Nanobody variants against a Bacillota histidinol-phosphatase

A tyrosine on a loop of the target, histidinol-phosphatase from Bacillota, marks this site, where it meets both CDR1 and CDR3 of a 116-residue nanobody. All structures and binding changes described here are computed predictions, not experimental observations.

Target sequence: MKTLSDYHVHTSFSGDSNTSPETMIQQAAARGIRHICLTDHMDYDYTEGDVCFEFDPKEYFHRILPLRERYRDQIDVAIGIELGLQPYLSKKHHNLAFSHSFDFIIGSIHLVHTQDPYFPSYFEGRSEEDAYREYFQCALQNLESYSNFDTFGHLDYVVRYGPAQNRNYSYEKYRDIIDEILRSLIRRDIGLEINTGGYRCGLGTTNPCREIVSRYRELGGKIITLGSDAHSPEYLASQMEQAVRMAKECGFQSHFIFHNRKPEELPL

Starting nanobody: EVQLVESGGGLVQPGRSLTLSCAASGFTLSDVLAGWYRQAPGKQRELVAAIYGDRIEYADSVKGRFTISRDNAKNSIYLQMNSLRPEDTALYYCAAFDRLYVARYWGQGTQVTVSS

Modelled complex:
Amino acid sequence: MKTLSDYHVHTSFSGDSNTSPETMIQQAAARGIRHICLTDHMDYDYTEGDVCFEFDPKEYFHRILPLRERYRDQIDVAIGIELGLQPYLSKKHHNLAFSHSFDFIIGSIHLVHTQDPYFPSYFEGRSEEDAYREYFQCALQNLESYSNFDTFGHLDYVVRYGPAQNRNYSYEKYRDIIDEILRSLIRRDIGLEINTGGYRCGLGTTNPCREIVSRYRELGGKIITLGSDAHSPEYLASQMEQAVRMAKECGFQSHFIFHNRKPEELPL
Amino acid sequence: EVQLVESGGGLVQPGRSLTLSCAASGFTLSDVLAGWYRQAPGKQRELVAAIYGDRIEYADSVKGRFTISRDNAKNSIYLQMNSLRPEDTALYYCAAFDRLYVARYWGQGTQVTVSS
Repeated sequence: MKTLSDYHVHTSFSGDSNTSPETMIQQAAARGIRHICLTDHMDYDYTEGDVCFEFDPKEYFHRILPLRERYRDQIDVAIGIELGLQPYLSKKHHNLAFSHSFDFIIGSIHLVHTQDPYFPSYFEGRSEEDAYREYFQCALQNLESYSNFDTFGHLDYVVRYGPAQNRNYSYEKYRDIIDEILRSLIRRDIGLEINTGGYRCGLGTTNPCREIVSRYRELGGKIITLGSDAHSPEYLASQMEQAVRMAKECGFQSHFIFHNRKPEELPL
Repeated sequence: EVQLVESGGGLVQPGRSLTLSCAASGFTLSDVLAGWYRQAPGKQRELVAAIYGDRIEYADSVKGRFTISRDNAKNSIYLQMNSLRPEDTALYYCAAFDRLYVARYWGQGTQVTVSS
């Protein structure tokens, strides 16, 4: 990547991350990241376990705006958010997105019918294949309910947590529903996130897998972002070189960053 | 270095008991979802038991026979397997998922064989 970007990063504003926004920004700059977007969790009605994935957006902007100015000569800091999509939350997400000046919004599926695939109970009582298909069906339903976001996060997220993960998984097995999702993204001008968290989860690839990224390009998708899903400084921009190489092999020449919800093209 | 090391597998007769152990290093097991999975020949890998905080989950096929536990002082989880059946024969894996690092760890597995 000629200009190193990381467009999926969590801080202490996320219930599953402990590093302050300032430390994440400082560490990103030290690693040569030129464009970072902080995308902390806003997962309304998350009832799996005791972690709260909601934060006060006013406090978020109050904390990060001075940091963006302080470090502006070292690193471009965008203020974003990762929304945990559920079909009935569309009005709440709409109000959040229009009440604050986010630069970038990720729409992600973290709950399927109130269940988080992170927990093994999501897979009980059925085949892994059926559980994966239900995740993709939920993704399509959410896109039909709410689409005011900039990229779709880690499209095959569920594969991280399956008992066999990607051993019996392929794009071809789910092509029917995945193509519907990809066509929906393109129709709605939503970009595809390429997330390097898949490497750390032992998938040997990004989320989504290469075949899905290639298909997105093939169907006329133009907007990709690259994100590490880092929850601590040591994973900032992790495996980004591998993800860039894969994206180029799929026919992309550019990745995108966002300011004030507007895409800006940068060379890969 | 993150490691999960299983022990306690072996050959046992039907109806007998066996205890599997999994010791973790490089991270704290009580902070993550940890559990046991198994894969029998020709079958898909499946959950056996998992523990996350006070939450414990079991596969239906092992409920009432297997018990998962965690010893925080030893940074270890255990699987007590009672009333073993031939269909429990499998390679048993310890696994942990650390949400903080978005990382999943697997042990190398320990073989349990139940036959006369």

Numbering runs sequentially along each chain, not by an antibody scheme, which makes that tyrosine target Y118. Mutations are all in the binder. Each variant is built from and compared with the reference, the best design so far.

1. Q: In CDR3, R104 hydrogen-bonds to the backbone of target R160 and lies against Y161, Q165 and C201. Should R104K be avoided?
A: Yes, predicted binding drops, and R104 stays. The variant cannot be placed reliably on the target. Lysine keeps the charge, so arginine's reach or its broad hydrogen-bonding tip may be what matters.

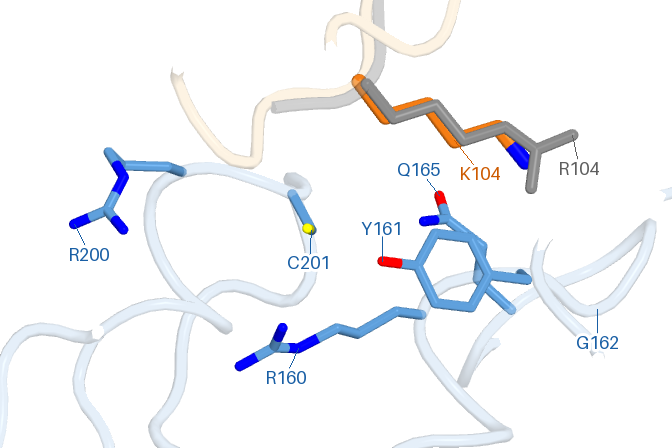
R104K near target R160, Y161, Q165 and C201, with the old side chain gray, the new one orange and target residues blue. These views use one predicted model apiece and draw its polar contacts as dashes; the description keeps to bonds found in a majority of the models.

2. Q: A59 in CDR2 only grazes target E124. Is A59L expected to enhance or reduce affinity?
A: It is expected to reduce it, so alanine remains. No dependable structure emerges to show why, though a larger, greasy side chain may fit poorly beside a glutamate.

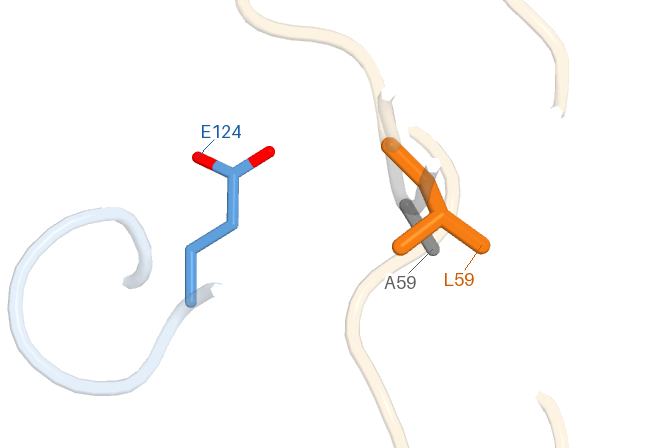
A59L beside target E124.

3. Q: L100 in CDR3 brushes target D16, S17, N18, H231 and S232. Is L100Y an upgrade over the reference?
A: No, it is predicted to be a sideways move, and L100 stays. The tyrosine hydrogen-bonds to target D16 and rests on D16 and H231. Elsewhere, binder Y52 and R99 gain contacts while Y37 and A50 lose theirs, so the changes may cancel.

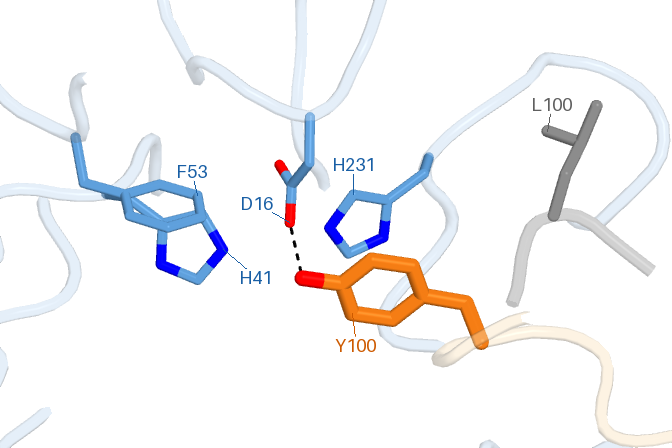
L100Y near target D16 and H231, with the old binder laid onto the new pose.

4. Q: D98 in CDR3 makes no lasting contact with the target. Is D98S tolerated without loss of affinity?
A: Yes, and predicted affinity even improves greatly, making this the new reference. Serine has no steady partner either, so contacts do not explain the gain. Removing the charge may favor the loop's bound shape or ease its approach to an acidic patch.

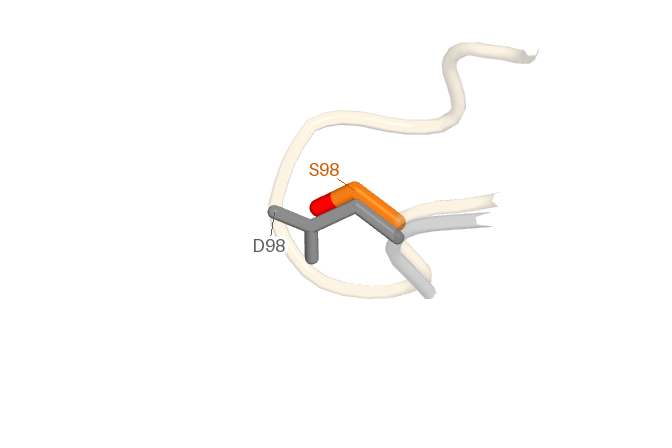
D98S, with no target residue close enough to draw.

5. Q: R99 in CDR3 forms a salt bridge with target D116, hydrogen-bonds to Y46 and presses against D16 and Y118. Should R99M be avoided?
A: Yes, modelled binding drops sharply, and the reference stands. Methionine still lies along target D16 and Y118 but makes neither polar link, which suggests that packing alone is insufficient.

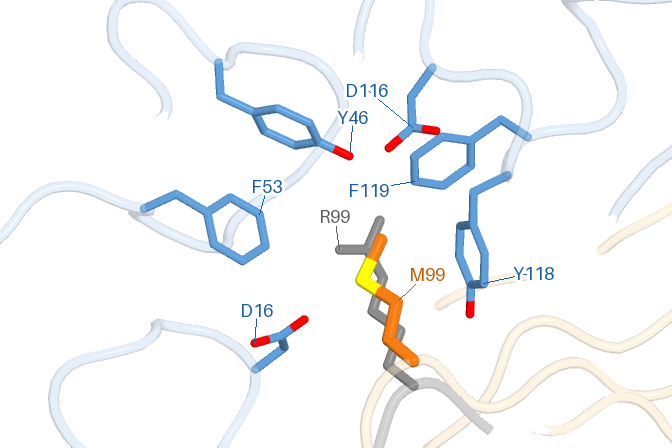
R99M among target D16, Y46, D116 and Y118.

6. Q: A103 in CDR3 sits against target R200. Is A103V expected to enhance or reduce affinity?
A: A large reduction is expected, so A103 is kept. Valine still meets R200, but binder L100 loses target H231 and binder V102 loses target D229. The branched side chain probably displaces the loop, and a new backbone hydrogen bond from binder D60 to target E124 does not compensate.

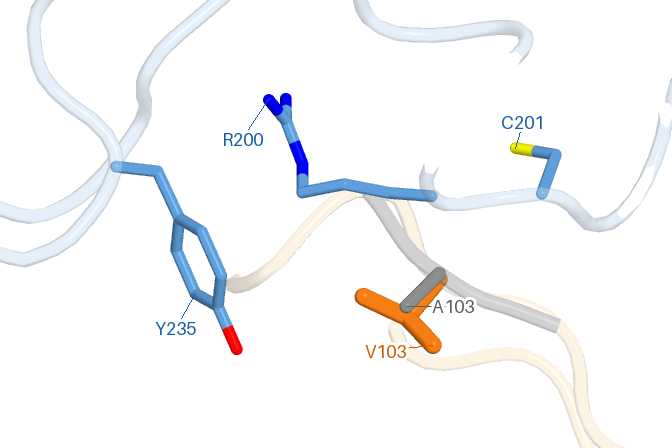
A103V near target R200, C201 and Y235.

7. Q: R55 in CDR2 makes a salt bridge with target E48 and leans on F119. Is R55M an upgrade?
A: No, it is a steep predicted downgrade and is set aside. Methionine merely skims target G49, and binder E57 ends up near the like-charged target E124. Losing both the charge pair and the aromatic contact is the likely cause.

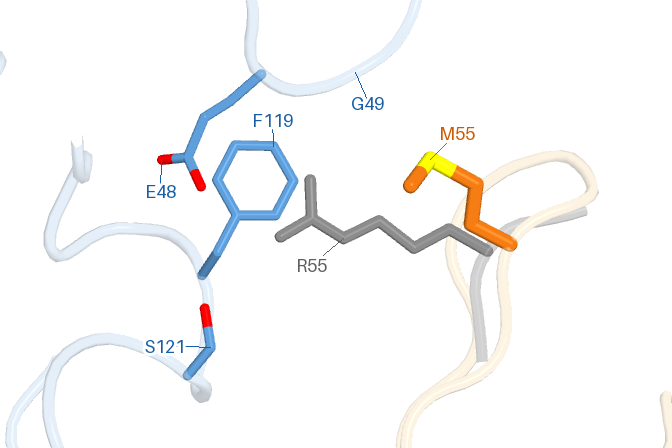
R55M near target E48, G49 and F119.

8. Q: Y52 in CDR2 rests on target F119. Is Y52R tolerated without loss of affinity?
A: Yes, computed affinity is about unchanged, and the reference keeps Y52. Arginine also lies against F119, where its long chain and flat tip can plausibly stand in for a ring.

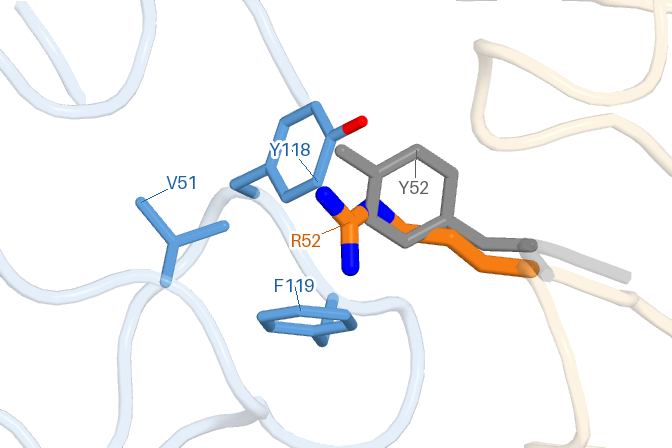
Y52R beside target V51, Y118 and F119.

9. Q: Binder R99 links target D116 and Y46 while touching D16 and Y118. Should R99H be avoided?
A: Yes, predicted binding falls a long way, so arginine remains. Histidine preserves the packing but neither link, probably because it is shorter and mostly uncharged. Binder V102 also loses target D229, and binder R104 loses its hydrogen bond to the target R160 backbone.

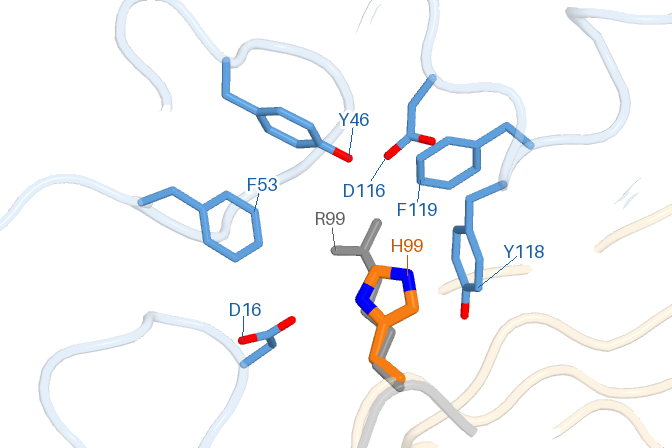
R99H among target D16, Y46, D116 and Y118.

10. Q: Is R99I, which replaces that same partner of target D116 and Y46, expected to enhance or reduce affinity?
A: It is expected to reduce it severely and is not carried forward. The bound arrangement is too uncertain to read, but a branched hydrocarbon can supply neither a salt bridge nor a side-chain hydrogen bond, which may account for the loss.

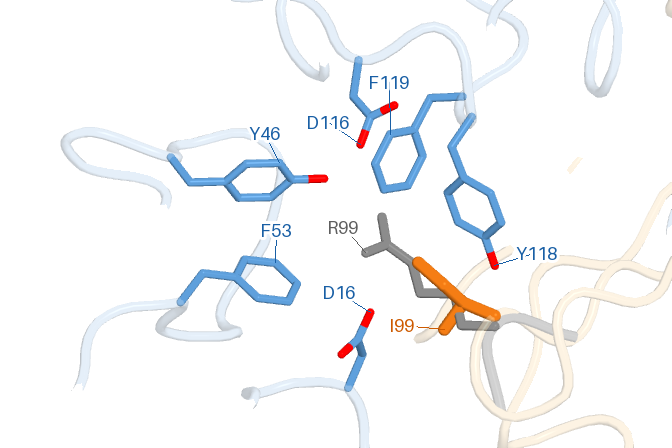
R99I near target Y46, F53, D116 and Y118.

11. Q: Y101 in CDR3 touches target Y235 and uses its own backbone to hydrogen-bond to target R200. Is Y101E an upgrade?
A: No, the prediction is a sideways move, and Y101 stays. Glutamate retains both contacts, suggesting that backbone placement matters more here than an aromatic ring.

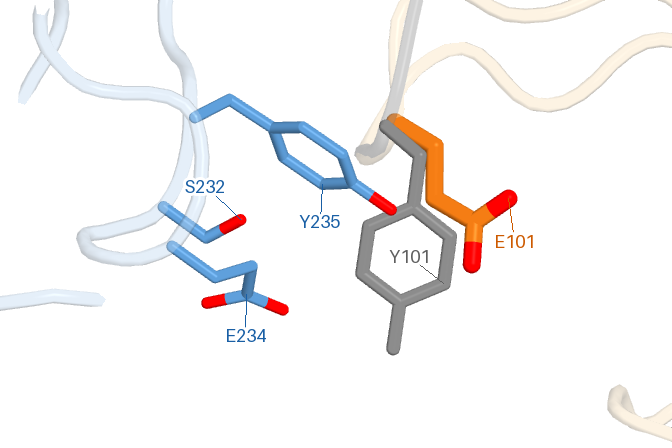
Y101E beside target S232, E234 and Y235.

12. Q: F97 in CDR3 nestles against target Y118, Y161 and C201, and its backbone hydrogen-bonds to Y118. Is F97H tolerated without loss of affinity?
A: Yes, predicted affinity even improves, and F97H joins D98S in the reference. Histidine keeps the contacts with both tyrosines and adds a hydrogen bond to the backbone of Y118. That bond likely outweighs the packing lost on target C201 and between binder A50 and target P120.

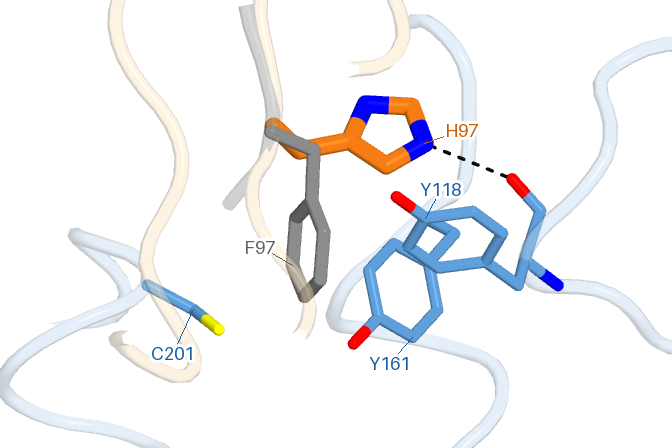
F97H among target Y118, Y161 and C201.

13. Q: In this reference, binder R99 still bonds to target D116 and Y46 and lies along D16 and Y118. Should R99V be avoided?
A: Yes, computed binding drops heavily, and R99 is retained. Valine touches D16 and Y118, but presumably suffers from having no polar group for the other two. An added hydrogen bond between binder E57 and target S121 does not rescue it.

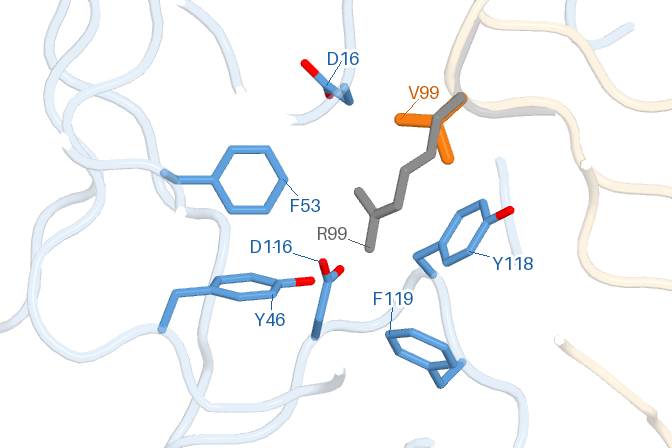
R99V among target D16, Y46, D116 and Y118.

14. Q: Binder Y52 has its ring against target F119. Is Y52E expected to enhance or reduce affinity?
A: It is expected to enhance it, and the reference takes on Y52E. Glutamate trades F119 for packing and a hydrogen bond with target Y118, while the backbone of binder H97 gives up its bond to that residue. A carboxylate is a good acceptor for a tyrosine hydroxyl, which may explain why glutamate helps where arginine is neutral.

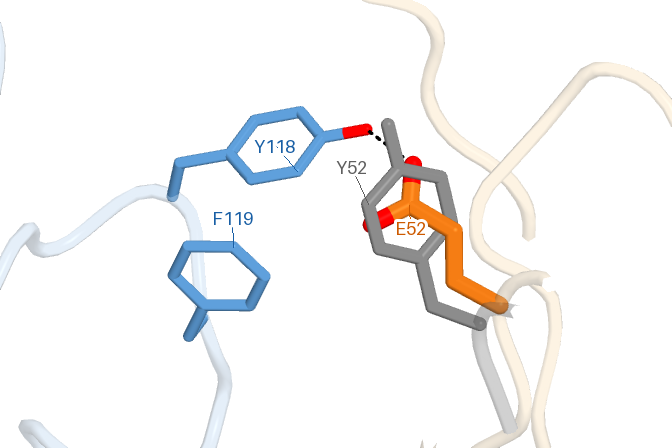
Y52E beside target Y118 and F119.

15. Q: Binder R99 now contacts target D16, F53 and Y118, alongside its bonds to Y46 and D116. Is R99Y an upgrade?
A: No, it is a large predicted downgrade, leaving the reference unchanged. Tyrosine meets D16 and Y118 and even hydrogen-bonds to both Y46 and D116. Like every other replacement tried here it lacks a firm positive charge, which points to the salt bridge as the likely missing piece.

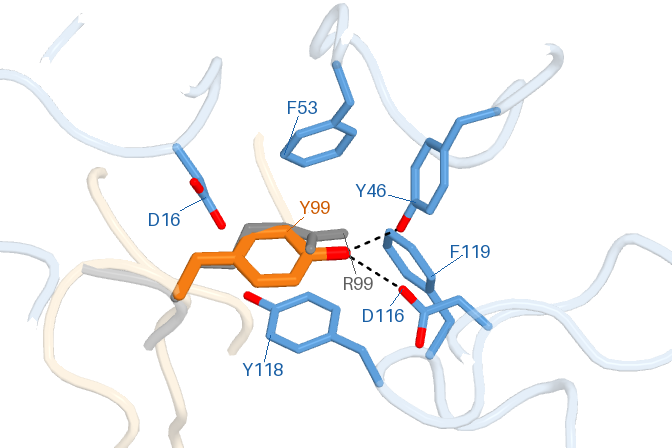
R99Y among target D16, Y46, F53, D116 and Y118.

16. Q: E57 in CDR2 hydrogen-bonds to the backbone of target S121. Is E57S tolerated without loss of affinity?
A: No, predicted affinity falls, and E57 stays. Serine finds no stable partner, and binder R55 loses its hold on target E48 and F119. The longer glutamate may anchor this stretch of CDR2.

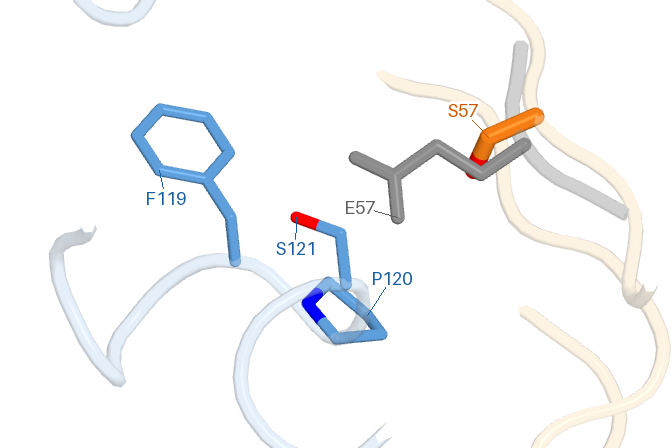
E57S near target F119, P120 and S121.

The best design overall is Y52E+F97H+D98S, which is predicted to bind far better than the start and has a confidently modelled interface.

Final sequence: EVQLVESGGGLVQPGRSLTLSCAASGFTLSDVLAGWYRQAPGKQRELVAAIEGDRIEYADSVKGRFTISRDNAKNSIYLQMNSLRPEDTALYYCAAHSRLYVARYWGQGTQVTVSS

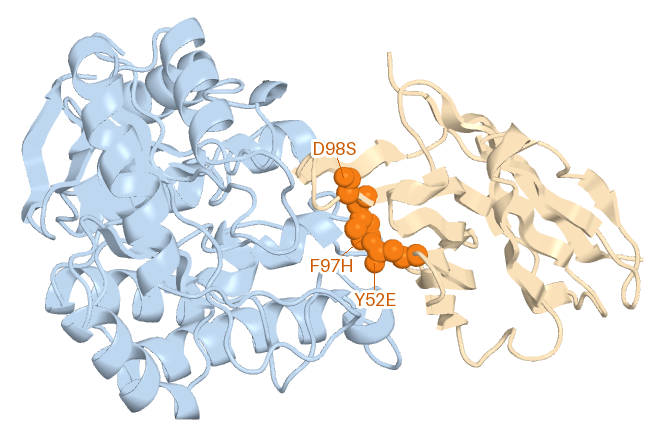
The final complex, with the target pale blue, the binder pale orange and the side chains changed by Y52E+F97H+D98S as orange spheres.

What does this target want from a binder? The predictions favor arginine at three binder positions: R99 for target D116 and Y46, R55 for target E48 and F119, and R104 for the backbone around target R160. They also favor hydrogen-bonding partners for target Y118, supplied by binder E52 and H97, and a glutamate at 57 to reach target S121. Serine is strongly preferred to aspartate at 98, although neither holds a target contact.

Binder positions 100 and 101 appear more forgiving, accepting tyrosine and glutamate respectively. The predictions argue against replacing any of the three arginines, shortening E57, or putting bulkier hydrophobic side chains at A59 and A103.